# Side-chain changes at a nanobody interface

The binder covers a surface of a plasmid-like protein from Pseudomonadota that comprises helical faces, a connecting loop and adjoining strands, where charged and nonpolar side chains lie close together.

Target sequence: MAAVTTSRRPSPLQRRVLIVLAALDAKRPGPVATRDIERVLEQGGDAPVYGPNLRASCRRMEAAGWLRTLRAPNLQLAVELTEAGRGIAEPLFRGQNARLKRHDND

Starting nanobody (VHH): QLQLVESGGGLVQAGGSMRLSCAASGTISGFLMGWHRQAPGKQRELVAKISGNFTYYDDSVKGRFTISRDNTKNTVYLQMNSLKVEDTAVYYCAYMGSVMNLKDYWGQGTQVTVSS

Predicted complex (target, then binder):
Amino acid sequence: MAAVTTSRRPSPLQRRVLIVLAALDAKRPGPVATRDIERVLEQGGDAPVYGPNLRASCRRMEAAGWLRTLRAPNLQLAVELTEAGRGIAEPLFRGQNARLKRHDND
Amino acid sequence: QLQLVESGGGLVQAGGSMRLSCAASGTISGFLMGWHRQAPGKQRELVAKISGNFTYYDDSVKGRFTISRDNTKNTVYLQMNSLKVEDTAVYYCAYMGSVMNLKDYWGQGTQVTVSS
């Protein structure tokens, strides 16, 4: 039996994506191309993110109801948080932001 | 780090059109680019953004403004049509350096004044 991608808990990569989207949504609503998400994740200093893996993960998050995906005629992919996705992402973002303030007062 | 220089602002009558340009010092194709504006006494607000081939517009400008970019010229544009007095503001080109720290990098801005 294949692993269930519709579980109620996001994977580590999916959590990183959700946090990025929550941060952007607060200041810059609207769709975000997956290649811009790749760049932001690489800036975060974790393991490199492979574009096809990110796109597949985004489609799984859409299946879970956390994202909408949008496609351009040239097969580019962009994503937006759903209401359900915000419900997961915003607590993660607030927790990340609170930890950053506590450890780095800059 | 990209340096951004906005141009094209000025005085225009309501109903008129104006195009803003944002010249970047280097390659912009991998960056989340946008236009923001700040009217007197107000907070800076997003006007439009472009991510890949996907655009977003604030509801107040949708249908009137168009963001575009030319990666070969490292330039982002904001075409503004059917201008209103409420569009009066300093317009800033921006790119996001780090979303985790919510840091944006801005040009110095260009004034747009719409007279009735």
């Amino acid at each position: 039996m294949a692993a269930v991608t519709t579980s109620r808990r996001p994977s580590p990569l999916q959590r990183r994506v959700l946090i990025v989207l929550a941060a952007l949504d607060a200041k810059r609503p609207g769709p975000v191309a997956t290649r811009d998400i790749e760049r932001v994740l690489e800036q975060g200093g974790d393991a490199p993110v492979y574009g096809p893996n990110l796109r597949a993960s985004c489609r799984r998050m859409e299946a879970a109801g956390w994202l909408r995906t949008l496609r351009a005629p040239n097969l580019q992919l962009a994503v937006e948080l759903t209401e359900a996705g915000r419900g997961i992402a915003e607590p993660l973002f607030r927790g990340q932001n609170a930890r950053l303030k506590r450890h780095d007062n800059d | 780090q990209l340096q951004l220089v906005e141009s094209g602002g000025g005085l225009v009558q309501a109903g008129g059109s104006m195009r803003l340009s944002c010249a970047a010092s280097g390659t912009i194709s991998g960056f989340l680019m946008g236009w923001h504006r700040q009217a007197p006494g107000k907070q800076r607000e997003l006007v439009a953004k472009i991510s890949g081939n996907f655009t977003y517009y604030d509801d107040s400008v949708k249908g009137r403004f168009t963001i575009s970019r030319d990666n070969t010229k490292n330039t982002v544009y904001l075409q503004m049509n059917s201008l209103k007095v409420e569009d009066t503001a300093v317009y800033y080109c921006a790119y996001m350096g780090s979303v985790m720290n919510l840091k944006d990098y801005w040009g110095q801005g260009t004034q747009v004044t719409v007279s009735s």

Every structure and binding effect described here is computed by a predictive model rather than measured. Residues are numbered sequentially along each chain, without an antibody scheme, and all changes are in the binder.

Initially, the binder's first complementarity-determining region (CDR1) meets target Leu24 and Arg39. CDR2 spans the target's Arg28–Ala33 loop and its strands, while CDR3 lies against the helices and target Arg28.

## The helical face and neighbouring strands

The first design, Leu32→Ile, is computed to be flat for binding against the start, which is retained. The branched CDR1 side chain still rests on target Leu24 and now reaches Asp36, while binder Phe31 loses contact with target Arg39.

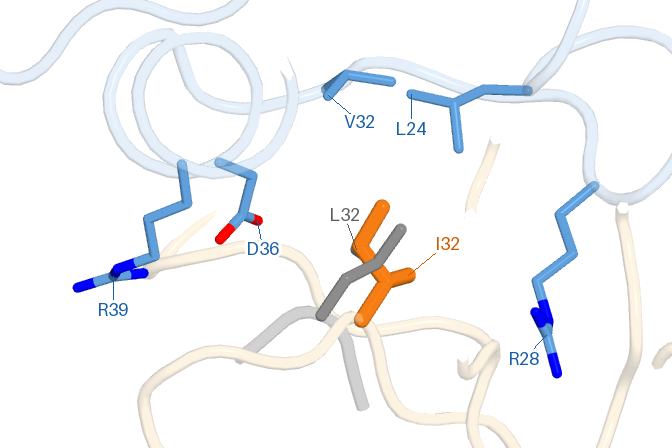
Leu32→Ile near target Leu24 and Asp36, with the old side chain gray, the new one orange and target residues blue. The close-ups each come from a single predicted structure, whose polar contacts are dashed; the text goes by what most predictions agree on, which may be fewer bonds.

Under Gly30→Ala + Phe54→Trp, interaction with the target is predicted to be favoured. The larger ring keeps its strand contacts and extends to target Pro31, although binder residues 30 and 53 lose backbone hydrogen bonds to target Arg39 and Gln76, respectively. Neither change can be credited alone, and both are carried forward.

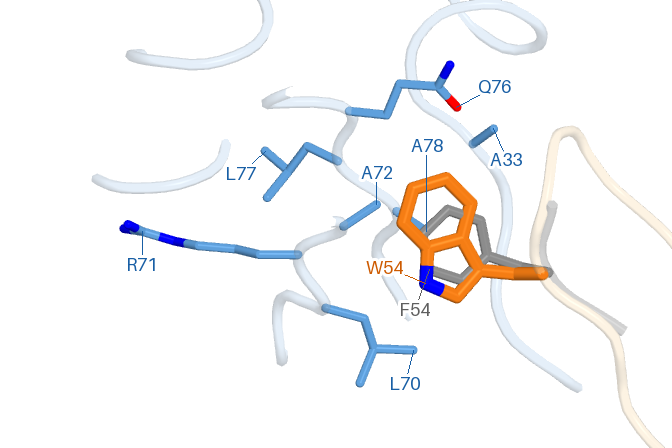
Phe54→Trp beside target Ala33, Leu70, Ala72 and Ala78.

Gly52→Asp + Asn53→Ser + Trp54→Phe is modelled as a probable wash against the best design so far and is not kept. The binder shifts: its Ser53 hydrogen-bonds to target Arg39, but Phe54 covers less of the strands and framework Leu46 leaves the target loop. These gains and losses may cancel.

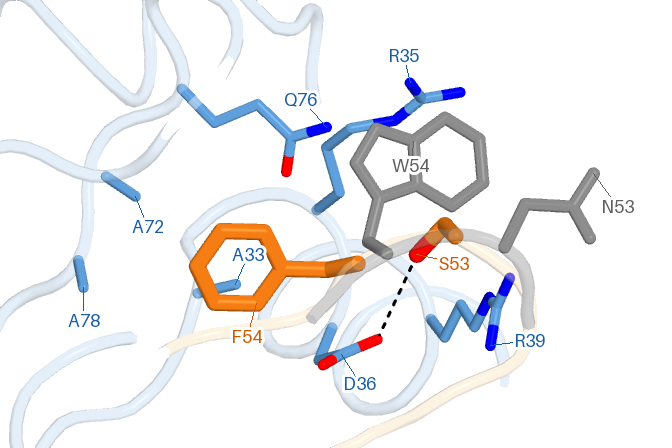
Trp54→Phe and Asn53→Ser near target Arg35, Arg39 and Gln76, with the earlier binder superimposed on the new pose.

Per the model, binding after Gly52→Ala + Asp104→Tyr moves sharply downward, and no reliable complex emerges. Binder Asp104 previously formed salt bridges with target Lys27 and Arg28, which neutral tyrosine cannot replace. Lost charge pairing is a plausible cause, though the added methyl group at position 52 may contribute.

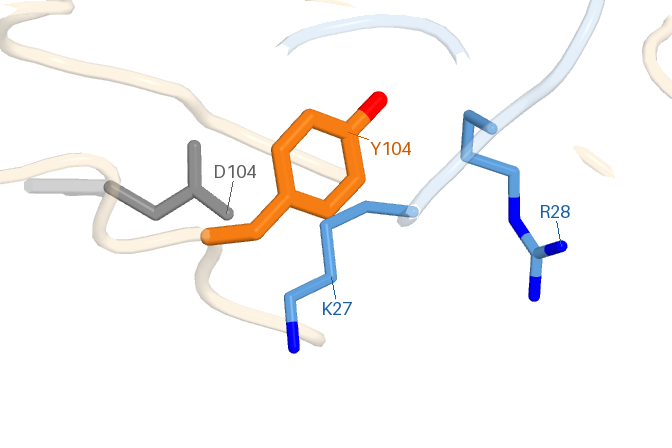
Asp104→Tyr beside target Lys27 and Arg28.

Leu32→Ile + Trp54→Phe + Met96→Ile strengthens predicted binding, and all three changes are carried forward. Binder Ile32 preserves contact with target Leu24 and Asp36, Phe54 gives up target Pro31 but holds the strands, and residue 96 moves from target Leu24 to Arg28. Binder Ala30 also settles against target Arg39. The individual contributions remain unresolved.

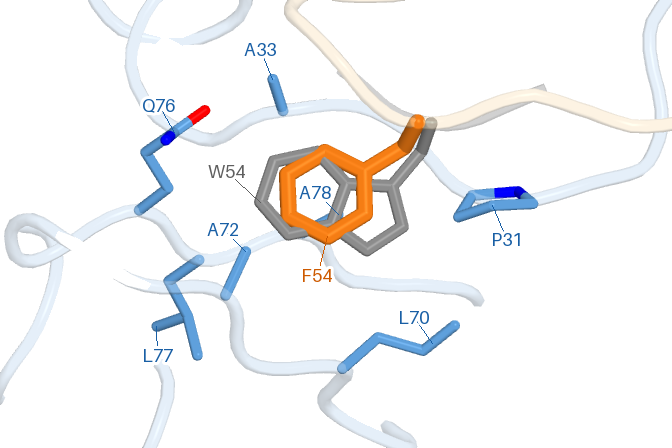
Trp54→Phe among target Pro31, Ala33, Leu70 and Ala78.

Against the best design so far, Ile32→Arg is computed to be strongly negative for binding, leaving the binder's placement uncertain. Isoleucine lies between target Leu24 and Asp36. Although arginine could in principle pair with the aspartate, its long, charged side chain probably fits poorly in this partly nonpolar space.

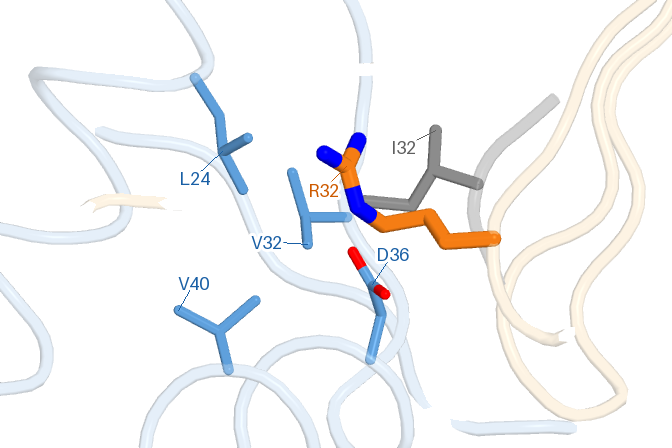
Ile32→Arg among target Leu24, Val32, Asp36 and Val40.

With Ala30→Gly + Gly52→Ser, the interaction is expected to be disfavoured. Binder residue 30 loses both its packing and its backbone hydrogen bond with target Arg39. Binder Ser52 keeps the backbone bond to target Asp36 and adds a bond to Gln76, so an extra hydrogen bond does not guarantee a better design.

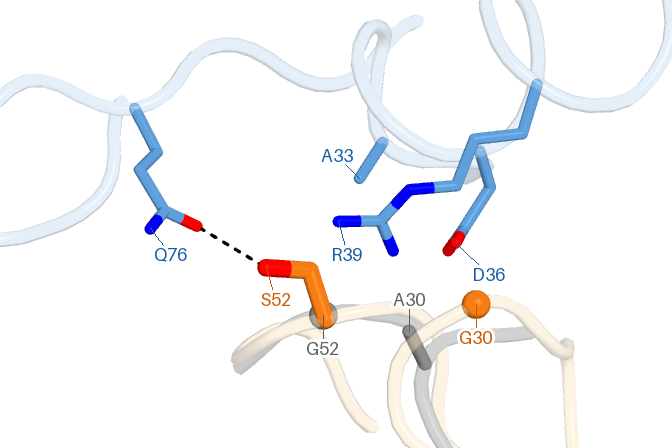
Gly52→Ser and Ala30→Gly near target Asp36, Arg39 and Gln76.

## The target loop and its flanks

Phe31→Ala + Phe54→His + Tyr56→Trp is predicted to be a severe impairment, with no dependable bound arrangement. Three aromatic contacts change together: Phe31 on target Arg39, Phe54 on the strands, and Tyr56 on target Pro29–Pro31. Lost surface, greater polarity or added bulk, respectively, could be responsible.

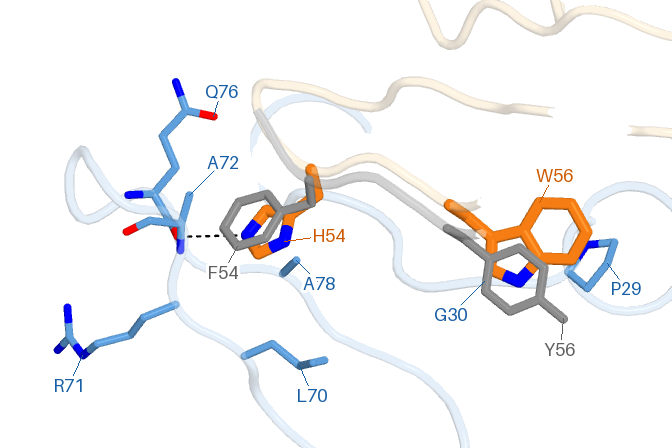
Phe54→His and Tyr56→Trp near target Pro29, Gly30, Leu70 and Ala72.

After Ser51→Ile + Asn53→Tyr + Ala94→Asp, modelled binding falls steeply and the complex is poorly defined. Binder Ser51 ordinarily hydrogen-bonds to target Asp36 and the backbone of Ala33. Isoleucine lacks the necessary hydroxyl and may crowd the site, but its effect cannot be separated from the other two changes.

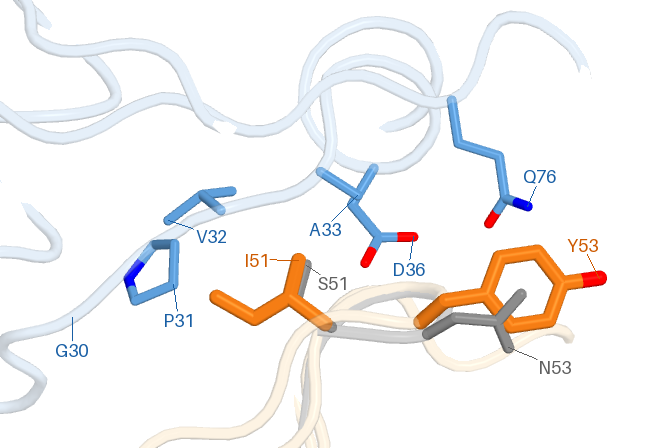
Ser51→Ile and Asn53→Tyr near target Ala33, Asp36 and Gln76.

Asp104→Leu greatly weakens predicted binding. Leucine lies against target Lys27 and Arg28, but the salt bridge to Arg28 disappears. New backbone hydrogen bonds from binder Ile32 and Ala94 to that arginine apparently cannot compensate for the missing negative charge.

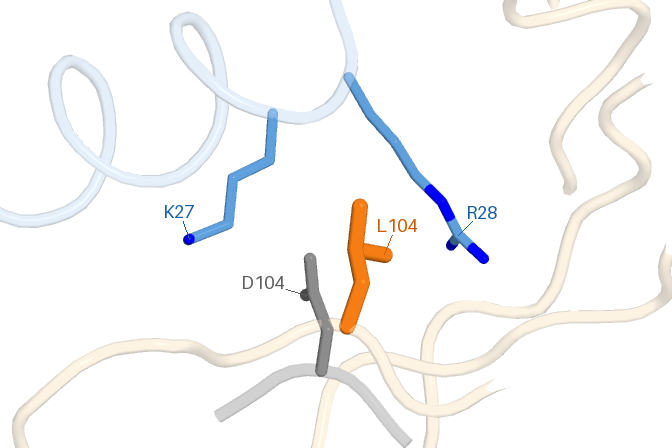
Asp104→Leu beside target Lys27 and Arg28.

Asp104→Ser is computed to be negative for binding relative to the best design so far. Serine retains a hydrogen bond to target Arg28, and the penalty is smaller than with leucine. The series suggests that this arginine is best served by an opposite charge, with a neutral polar partner only a partial substitute.

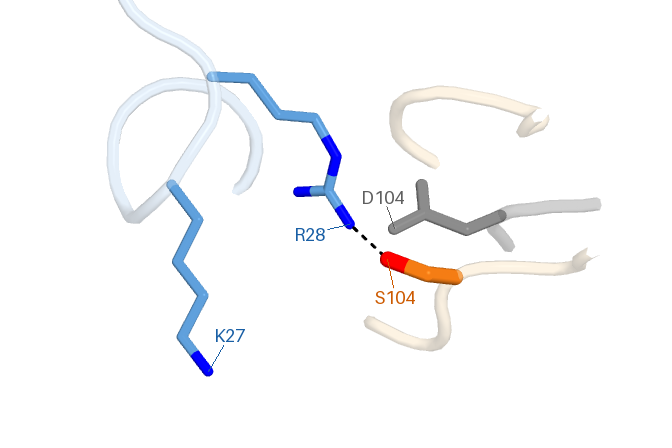
Asp104→Ser beside target Lys27 and Arg28.

Under Lys49→Glu + Phe54→Asp, interaction is predicted to be heavily disfavoured, and the binder finds no convincing position. Its Lys49 normally hydrogen-bonds to the target backbone from Arg28 to Pro31, and glutamate cannot similarly donate to carbonyls. Aspartate, meanwhile, puts a small charged group where a ring covered the strands. Either could be costly.

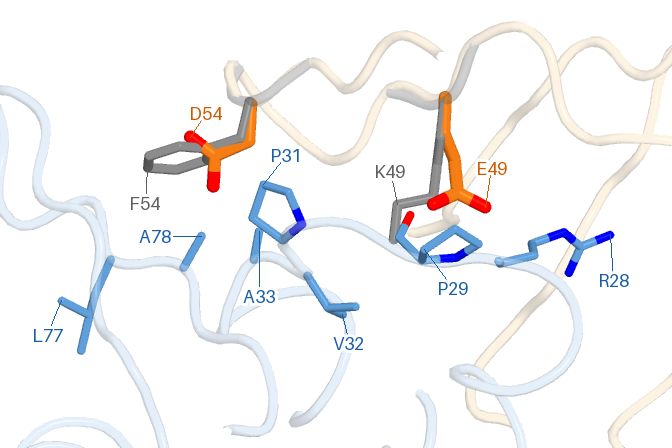
Phe54→Asp and Lys49→Glu near target Arg28, Pro31, Ala33 and Ala78.

Asn53→Tyr alone is modelled as a probable impairment. The ring reaches target Ala72 and Asn74 but forfeits the hydrogen bond to Gln76, and binder Phe54 loses contact with target Ala33. Bulk here may disturb the seating of the neighbouring phenylalanine.

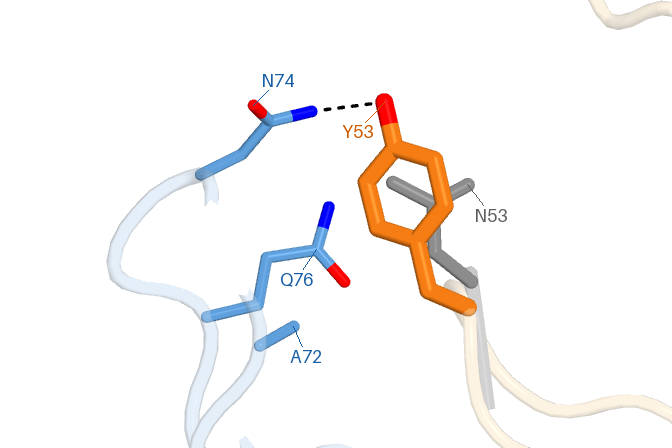
Asn53→Tyr beside target Ala72, Asn74 and Gln76.

With Lys49→Glu + Ala94→Gln + Asn101→Leu, computed binding drops far below the best design so far, without a credible complex. Binder Ala94 only grazed target Arg28, and binder Asn101 had no persistent partner. Suspicion therefore falls on losing the lysine's hydrogen bonds, although no design isolates that change.

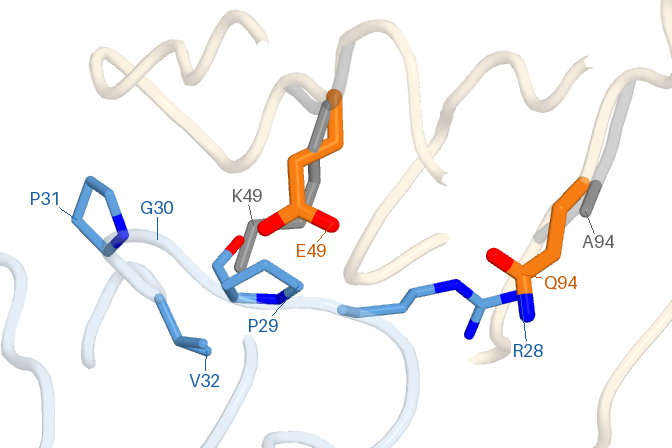
Lys49→Glu and Ala94→Gln beside the target loop from Arg28 to Val32.

## The three CDRs across the helices and loop

Ile96→Tyr greatly strengthens predicted binding and is carried forward. Like isoleucine, tyrosine contacts target Arg28, but its ring could offer a cation–π interaction. CDR1 also engages more fully: Ser29 hydrogen-bonds to target Gln43, while Ala30 and the Phe31 backbone meet target Asp36. The benefit may thus be partly indirect, and it comes despite binder Lys49 losing its bond to target Pro31.

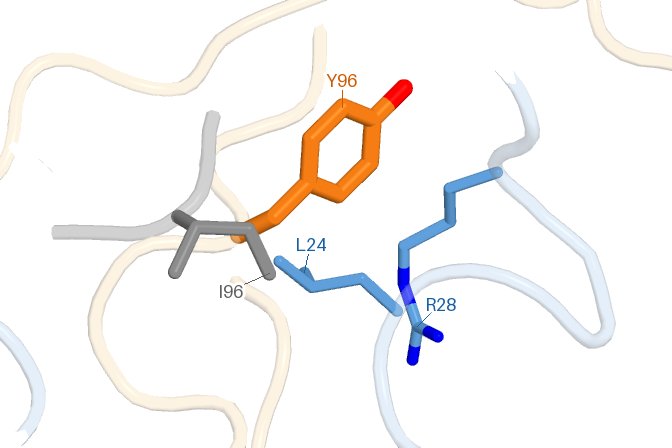
Ile96→Tyr beside target Leu24 and Arg28.

Ser29→Thr + Phe31→Trp + Ser98→Ala is computed to be flat against the best design so far and is not retained. Threonine preserves the hydrogen bond to target Gln43, residue 31 still bonds to target Asp36 through its backbone, and residue 98 remains peripheral. Conserving these interactions probably explains the tolerance.

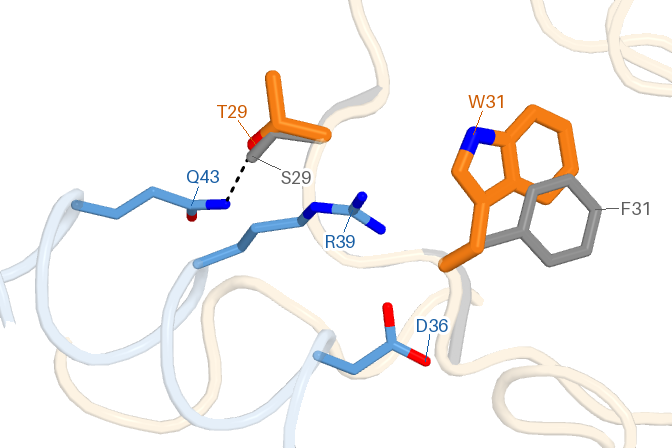
Ser29→Thr and Phe31→Trp near target Asp36, Arg39 and Gln43.

Under Met100→Val + Lys103→Ala, interaction is expected to be disfavoured. The shorter valine loses methionine's close fit against target Ile19 and Val20, and binder Ser29 and Ala30 also shed contacts. Reduced reach is a reasonable explanation, though residue 103, which has no stable target contact in either form, could act indirectly.

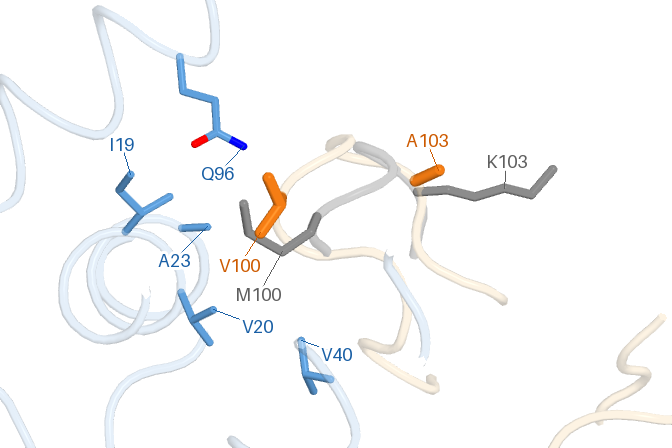
Met100→Val and Lys103→Ala with target Ile19, Val20 and Gln96.

Ser51→Arg + Phe54→Ile + Thr55→Tyr is predicted to be a large impairment, leaving no trustworthy binding geometry. Arginine may overfill the serine's site beside target Val32, Ala33 and Asp36, while isoleucine removes the aromatic face from the strands. The effect of enlarging binder Thr55, previously a marginal contact, is unknown.

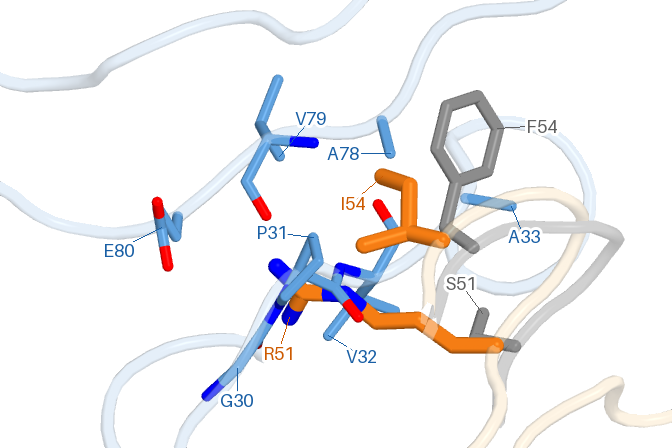
Phe54→Ile and Ser51→Arg near target Val32, Ala33 and Ala78.

## The interface as a whole

The best design overall carries Gly30→Ala + Leu32→Ile + Met96→Tyr relative to the start. It is predicted to bind far better, with a confidently modelled interface.

Final sequence: QLQLVESGGGLVQAGGSMRLSCAASGTISAFIMGWHRQAPGKQRELVAKISGNFTYYDDSVKGRFTISRDNTKNTVYLQMNSLKVEDTAVYYCAYYGSVMNLKDYWGQGTQVTVSS

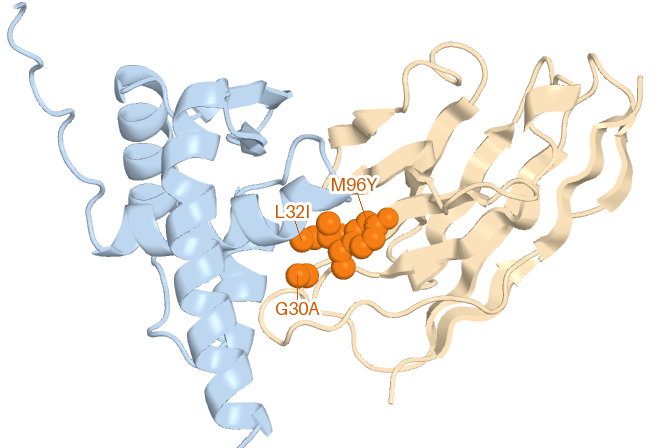
The final complex, with the target pale blue, the binder pale orange and side chains differing from the start as orange spheres.

The predictions favour a binder that surrounds target Arg28 and its loop, with tyrosine at 96, a negative charge at 104 and lysine at 49 donating to the backbone. Single changes support the first two, whereas the lysine's role is inferred from combinations. Binder Leu46 and Tyr56 cover the same loop.

Elsewhere, the favoured designs have a small hydroxyl side chain at 51, asparagine at 53 facing target Gln76, and phenylalanine or tryptophan at 54 across the strands. Along the helices, the best design places alanine at 30, an aliphatic residue at 32 and a long nonpolar side chain at 100. The predictions argue against neutralising binder Asp104, or placing arginine at 32 or tyrosine at 53. Less directly, they discourage reversing the charge at 49, enlarging residue 51, and putting a polar or non-aromatic side chain at 54.